# Fitting an antibody to a helical face of Alba

How does an antibody cover exposed hydrophobic side chains while also accommodating the charges around them? This site poses that problem: its helices display methionine, leucine, valine and tyrosine, bordered by lysines, an arginine and glutamates. The target is the DNA/RNA-binding protein Alba, from unclassified Methanomassiliicoccales.

Here is the target: MFEGNVMFVGKKPIMSYVLTAVPKLEELGGLTVRARGMSISKAVDIALILQDRYVKECHIDAIDIRTEVLDGENGEKVKVSSIEIRLSSPVTTAK

Here is our starting antibody Fv: VH: EVQLVESGGGLVQPGGSLRLSCAASGYTSKYQADHWVRQAPGKGLEWVGYNSPYDGDTNYNEKFKGRFTISSDKSKNTAYLQMNSLRAEDTAVYYCSRGYPYGPLFYWGQGTLVTVSS VL: DIQMTQSPSSLSASVGDRVTITCRASQALDGFLAWYQQKPGKAPKLLIYSAELLQTGVPSRFSGSGSGTDFTLTISSLQPEDFATYYCQEEYNGVLTFGQGTKVEIK

Modelled complex:
């Protein structure tokens, strides 16, 4: 699911990603939500739920879309759409 | 380690009032809220509501409308449940809990018994 | 007030059995369902959140699955400490609702 501050969106329920992302975003002050193909709409939903319901002070700083070229099962090249959504928030320190 | 301890339960007459306290030790996220959940004897769990101590966001089960108020004192790390106009059906163990406003409820206290009886 | 439907309301099982408890949510939610365990005289304990995520310290014999309106808690091999009442919980329009509970008893 995560590599550093990058979250890869797959087939899990939307709320699995949201609830896993909240402590990451709170701790790190930033999170990138990444998805391909049919998971792109989930990535948008995850980012908006984080902002609207959970980490209300976070900001969507950037949205990048691109075509990626991947290797298929038999070595063929496959083109897919991808999205990266970059979130930031003030880092919270417990004292 | 996070610990929640309720206090203030006891016997009260119908129509009376009672204030429960929930003292917390240990840190939780500022995005978590103070919830109350009750359980009547032999019955299931019933959510009362929450209050978010850092932004004042709050919501209640409509069933308790106007009678129950949840508040928080951030400086004492303590939550409160004010119960007014109590009825026999309010007899229950009352738990405080901490979790996100929309759930889940990560931490629970041991509960305090409120008995409403003549 | 709308309550979630759990089934069964109670069940009897032996140590080592596979136990399945189901919960029907009132609305279709994408994974916002939690499961709690409660032993007599004790507070509830969170087992699973987001339908499938195991809370820290919960044994791997517990698992959750489901989407839409139908969700399942499974105990793959029942242990003596698992005899308890289990509750599901959803959120809808800012309101948290629990199922009525499933009591798991020793056979």
């Amino acid at each position: 699911m995560f590599e550093g501050n990058v979250m890869f969106v797959g087939k899990k329920p939307i709320m699995s990603y949201v609830l896993t992302a909240v402590p990451k975003l709170e701790e790190l002050g930033g999170l990138t939500v990444r998805a391909r193909g049919m998971s792109i709409s989930k990535a948008v939903d995850i980012a908006l739920i984080l902002q609207d319901r959970y980490v209300k002070e976070c900001h969507i700083d950037a949205i990048d879309i691109r075509t990626e070229v991947l290797d298929g099962e038999n070595g063929e090249k496959v083109k897919v759409s991808s999205i990266e959504i970059r979130l930031s928030s003030p880092v919270t320190t417990a004292k | 380690e996070v610990q929640l301890v309720e206090s203030g339960g006891g016997l009260v007459q119908p129509g009376g009032s009672l204030r429960l306290s929930c003292a917390a030790s240990g840190y939780t996220s500022k995005y978590q809220a103070d919830h109350w959940v009750r359980q009547a004897p032999g019955k299931g769990l019933e959510w009362v509501g929450y209050n978010s101590p850092y932004d004042g966001d709050t919501n209640y089960n409509e069933k308790f409308k106007g009678r129950f108020t949840i508040s928080s004192d951030k400086s004492k790390n303590t939550a409160y449940l004010q119960m007014n106009s109590l009825r026999a059906e309010d007899t229950a163990v009352y738990y405080c809990s901490r979790g996100y406003p929309y759930g889940p409820l990560f931490y629970w206290g041991q509960g305090t018994l409120v008995t409403v009886s003549s | 007030d709308i309550q979630m439907t759990q089934s069964p309301s109670s069940l009897s099982a032996s140590v080592g059995d596979r136990v399945t408890i189901t919960c029907r949510a009132s609305q279709a939610l994408d994974g916002f369902l939690a499961w709690y365990q409660q032993k007599p005289g004790k507070a509830p304990k969170l087992l699973i959140y987001s339908a499938e995520l195991l809370q820290t310290g919960v044994p791997s014999r517990f698992s959750g699955s489901g989407s839409g309106t139908d969700f399942t808690l499974t105990i793959s091999s029942l242990q003596p400490e698992d005899f308890a009442t289990y509750y599901c919980q959803e959120e809808y329009n800012g309101v948290l609702t629990f199922g009525q509970g499933t009591k798991v008893e020793i056979k």

Every structure and every effect on binding here is a computed prediction, with nothing measured. Antibody residues are labelled heavy or light and numbered sequentially along each chain. Each variant is built on the baseline, the best design so far.

## 1. Light Y49W + light L53E

Predicted binding with light Y49W + light L53E improves greatly. At light 49, in the framework, tyrosine rests against target L19, while the broader tryptophan also reaches target S16. In CDR-L2, glutamate keeps the leucine's contact with target S16, adds a hydrogen bond to it, and forms a salt bridge with target K12. Either edit could help, and we cannot divide the credit here. Both enter the baseline.

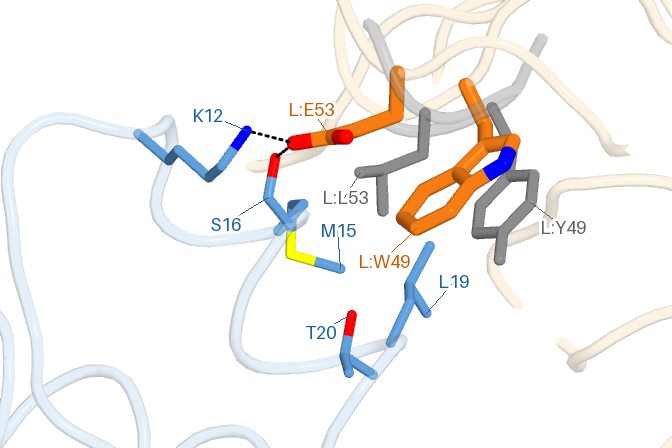
Light Y49W + light L53E near target K12, S16 and L19, with old side chains gray, new ones orange and target residues blue. In every panel, a dashed line is a polar contact in that particular model; the text counts only contacts that most of the models share.

## 2. Light W49F

When light W49F is introduced into the baseline, predicted binding is weakened. Phenylalanine still meets target L19 but gives up target S16, and heavy Y31 loses contact with target V22 and E57. The reach of the larger ring seems useful, so tryptophan stays.

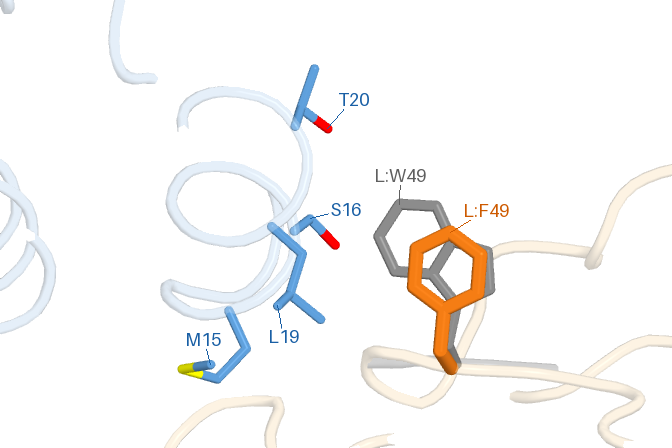
Light W49F beside target S16 and L19.

## 3. Heavy Y102R

The modeled complex suggests that heavy Y102R loosens binding sharply. This CDR-H3 tyrosine lies against target R53 and Y54. Arginine retains only the R53 contact, putting two positive charges close together, and the salt bridge from light E91 to target R53 disappears. Repulsion and lost packing probably both contribute.

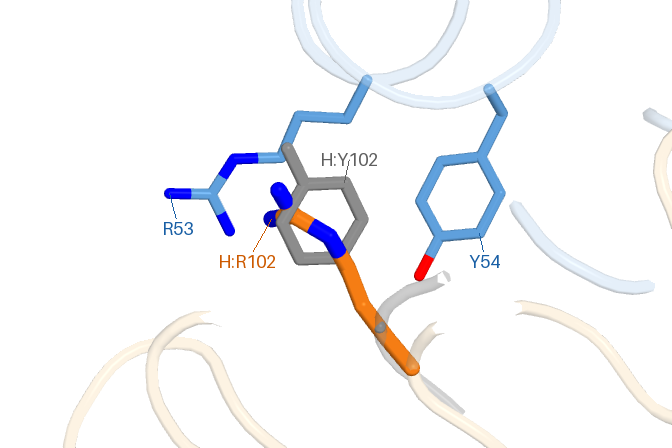
Heavy Y102R beside target R53 and Y54.

## 4. Heavy P104F

Binding with heavy P104F is predicted to improve. Proline at this CDR-H3 position touches target L19, whereas phenylalanine spans target M15 and L19, plausibly burying more hydrophobic surface. Elsewhere, heavy Y54 settles against target K56 and gains hydrogen bonds to its backbone and to target E57. Although light E91 loses its salt bridge with target R53, this variant becomes the baseline.

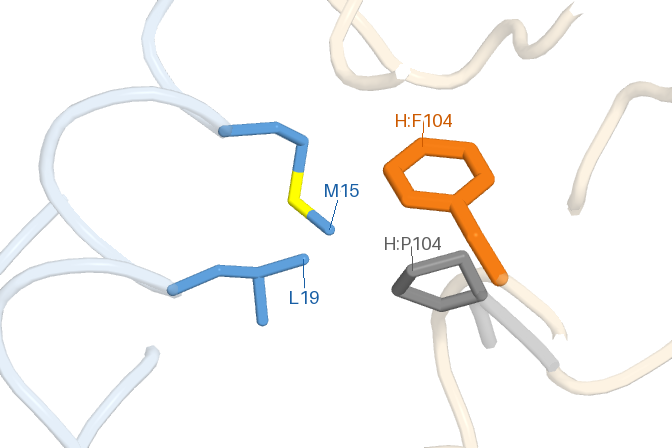
Heavy P104F with target M15 and L19.

## 5. Light D30F

When light D30F goes into the baseline, computed binding is weakened. The CDR-L1 aspartate contacts target P13 and I14 and hydrogen-bonds to the I14 backbone. Phenylalanine lies against target I14 and I49, with a backbone hydrogen bond to target M15. The light E91 salt bridge returns, but heavy Y54 loses its bond to the target K56 backbone. The new contacts apparently fail to repay the losses.

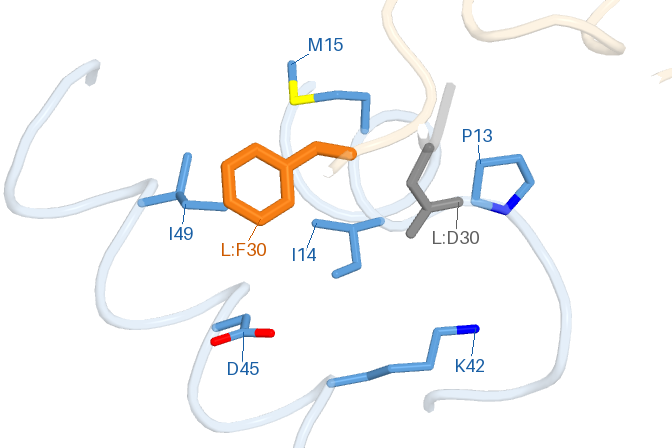
Light D30F among target P13, I14, M15 and I49.

## 6. Heavy Y100T

The modeled complex suggests that heavy Y100T greatly loosens binding. From CDR-H3, tyrosine covers target L19, V22 and Y54. Threonine falls short of V22, and heavy S29 and heavy K30 lose hydrogen bonds to target E26. A small side chain probably leaves this hydrophobic patch underfilled.

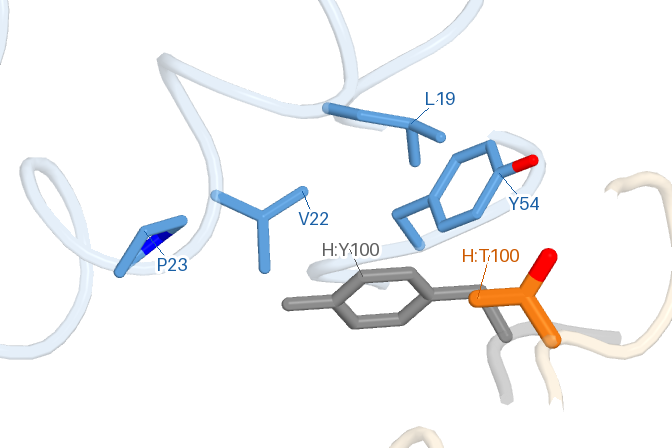
Heavy Y100T facing target L19, V22 and Y54.

## 7. Light S50D

Predicted binding with light S50D worsens severely. The CDR-L2 serine nestles against target M15 and S16, hydrogen-bonding to both the backbone and side chain of S16. The aspartate variant cannot be placed reliably on the target, so we have no new contacts to read. A carboxylate may be hard to accommodate in such close quarters.

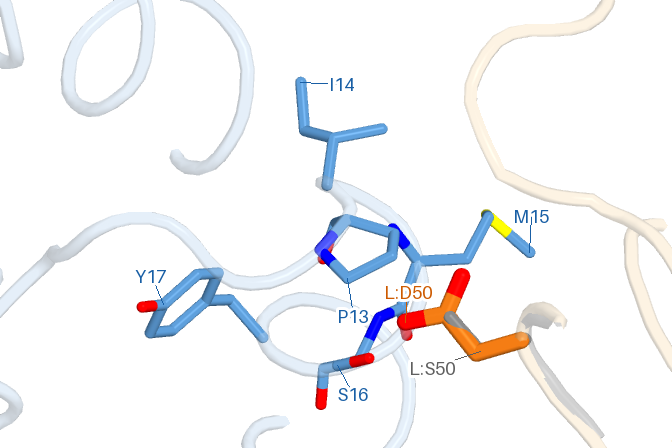
Light S50D, laid onto the earlier design's pose, near target M15 and S16.

## 8. Heavy D55R

When heavy D55R is introduced, binding is expected to weaken. In CDR-H2, aspartate forms a salt bridge with target K56. Arginine instead leans on target R53 and bonds to the backbone of target D52 and R53, while its own backbone bonds to K56. These additions seem not to make up for losing a complementary charge.

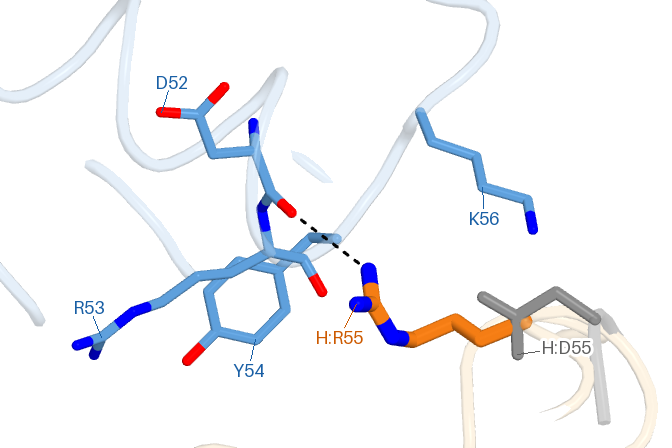
Heavy D55R near target D52, R53 and K56.

## 9. Heavy Y100W

The modeled complex suggests that heavy Y100W loosens binding. Tryptophan touches target L19, V22 and Y54, just as tyrosine does, though heavy Y54 no longer rests on target K56. The local contacts do not explain the decline.

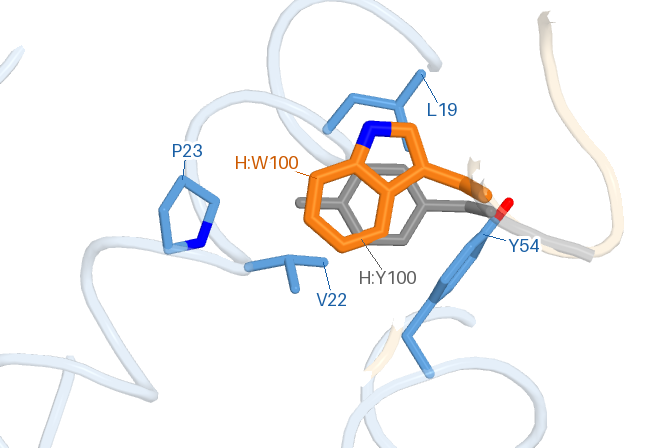
Heavy Y100W facing target L19, V22 and Y54.

## 10. Heavy Y102P

Computed binding with heavy Y102P worsens greatly. Proline keeps contact with target R53 but loses both the packing and the backbone hydrogen bond with target Y54. It lacks an aromatic ring and a backbone NH, and it constrains the loop, any of which could matter.

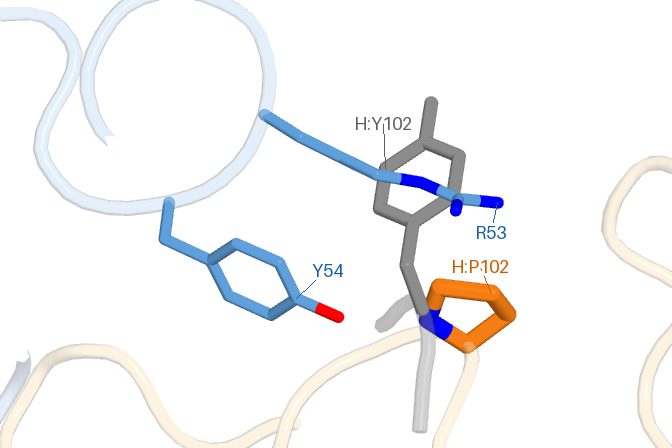
Heavy Y102P beside target R53 and Y54.

## 11. Light G31K

When light G31K is introduced, predicted binding is much weakened. This CDR-L1 glycine only grazes target P13 and M15. Lysine makes contact with P13, but neighbouring light D30 loses its own contact there and its bond to the target I14 backbone. Heavy F104 also parts from target M15. The added side chain appears to disturb its surroundings.

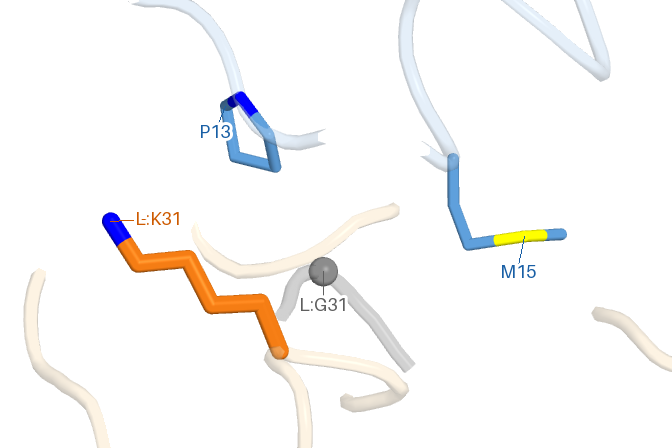
Light G31K near target P13 and M15.

## 12. Heavy Y54G

The modeled complex points to looser binding with heavy Y54G. The CDR-H2 tyrosine lies along target K56 and E57, hydrogen-bonding to both. Glycine makes no lasting contact, which suggests that the ring and its hydroxyl do useful work at this charged edge.

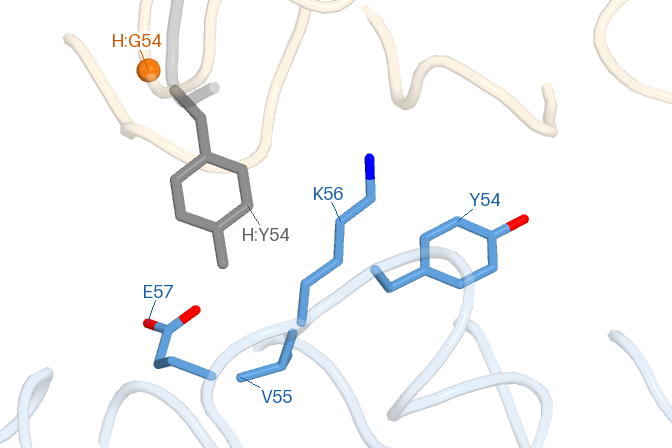
Heavy Y54G beside target V55, K56 and E57.

## 13. Light S50G

Binding with light S50G is predicted to worsen sharply. Glycine merely brushes target P13, M15 and S16, and the serine's hydrogen bonds to S16 are gone. Small size alone seems insufficient here; the hydroxyl probably matters.

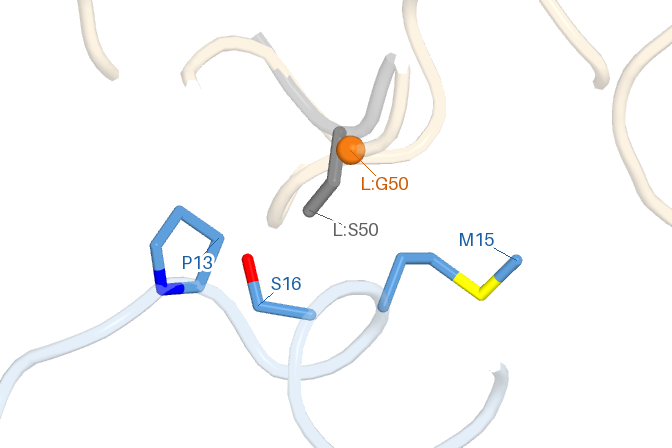
Light S50G near target P13, M15 and S16.

## 14. Light S50Y

When light S50Y enters the design, computed binding is far weaker. No dependable arrangement of the complex emerges, so the explanation is tentative. Tyrosine has a hydroxyl, but on a bulky ring that probably cannot reproduce serine's close fit to target S16.

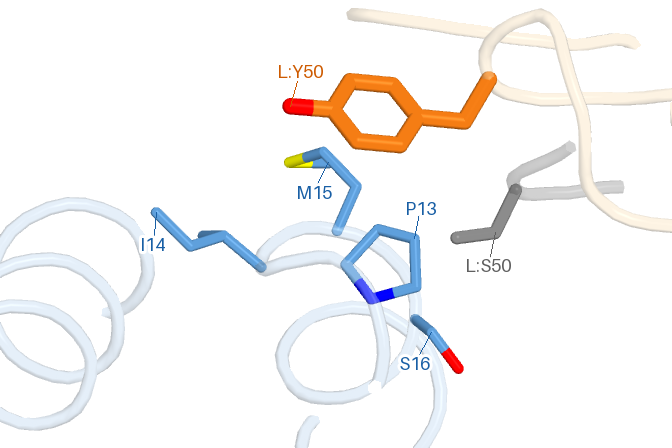
Light S50Y with target P13, I14, M15 and S16.

## 15. Light G31L

The modeled complex suggests that light G31L loosens binding a great deal. Leucine presses against target M15, which glycine only skims. Yet light D30 and heavy F104 lose the same contacts as with lysine. A charged and a hydrophobic replacement fare alike, implying a need for glycine's small size or backbone freedom.

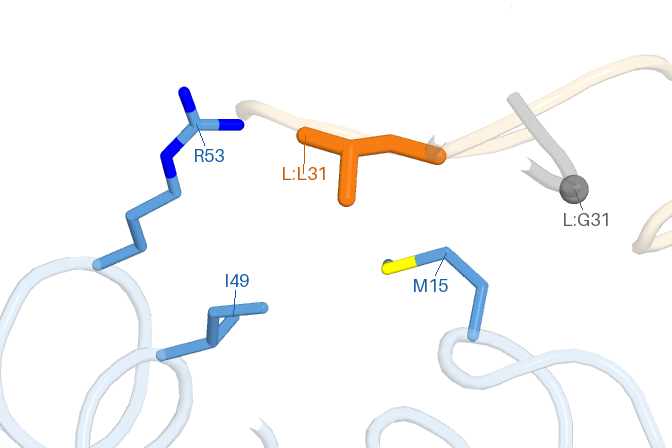
Light G31L near target M15, I49 and R53, with the old binder laid onto the new pose.

## 16. Light F32G

Predicted binding with light F32G improves. The CDR-L1 phenylalanine contacts target I14 and M15, while glycine scarcely reaches M15, and heavy F104 loses that residue too. These contacts do not explain the gain, though relief of crowding or loop strain is possible. The edit joins the baseline.

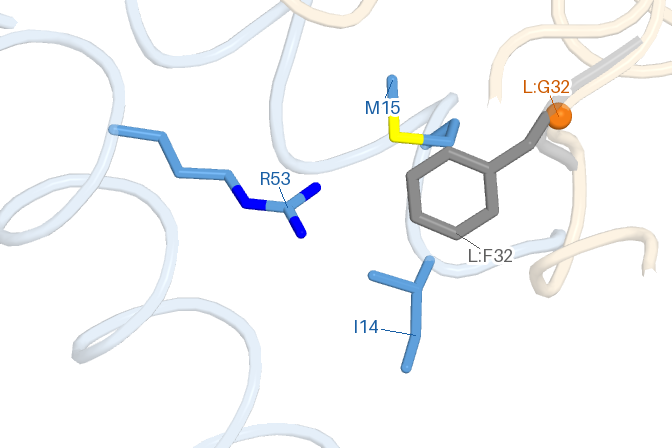
Light F32G near target I14, M15 and R53.

## 17. Light G32D

When light G32D is introduced, predicted binding is weakened. Aspartate makes fuller contact with target M15 than glycine does, but a carboxylate against methionine may shed water without finding a polar partner. Glycine stays.

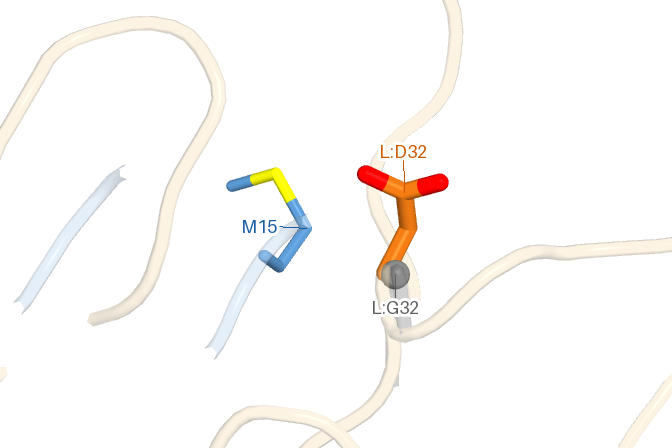
Light G32D beside target M15.

## The resulting design

The best design carries heavy P104F + light F32G + light Y49W + light L53E. Its interface is modeled with confidence, and it is predicted to bind far better than the start.

Here is its sequence: VH: EVQLVESGGGLVQPGGSLRLSCAASGYTSKYQADHWVRQAPGKGLEWVGYNSPYDGDTNYNEKFKGRFTISSDKSKNTAYLQMNSLRAEDTAVYYCSRGYPYGFLFYWGQGTLVTVSS VL: DIQMTQSPSSLSASVGDRVTITCRASQALDGGLAWYQQKPGKAPKLLIWSAEELQTGVPSRFSGSGSGTDFTLTISSLQPEDFATYYCQEEYNGVLTFGQGTKVEIK

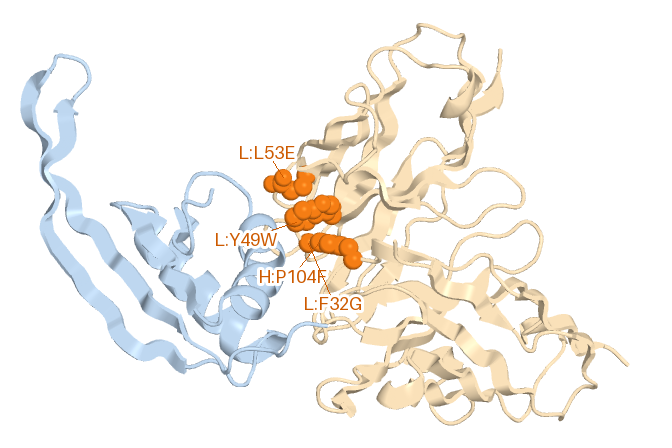
The whole final complex, with the target pale blue, the binder pale orange and side chains that differ from the start as orange spheres.

So what does this target want? Over its hydrophobic patch, the predictions favor aromatic rings of the appropriate size: tyrosine at heavy 100 across target L19, V22 and Y54, phenylalanine at heavy 104 on target L19, and tryptophan at light 49 across target S16 and L19. Heavy Y102 adds a ring against target R53 and a backbone bond to target Y54.

Around that patch, they favor matched polar partners. Light S50 offers a small hydroxyl to target S16, light D30 bonds to the target backbone, and heavy Y54 engages target K56 and E57. Acids at heavy 55 and light 53 meet target K56 and K12, although light L53E is never tested alone. The unedited heavy CDR-H1 holds target E26 and E57.

The predictions disfavor arginine at heavy 55 or 102, near the target's own positive charges, and every replacement tried for light S50. At light 31 and 32, they prefer glycine to each side chain tried. Finally, they give little reason to chase a single contact: several variants restore the salt bridge from light E91 to target R53, and each is still predicted to bind worse than its baseline.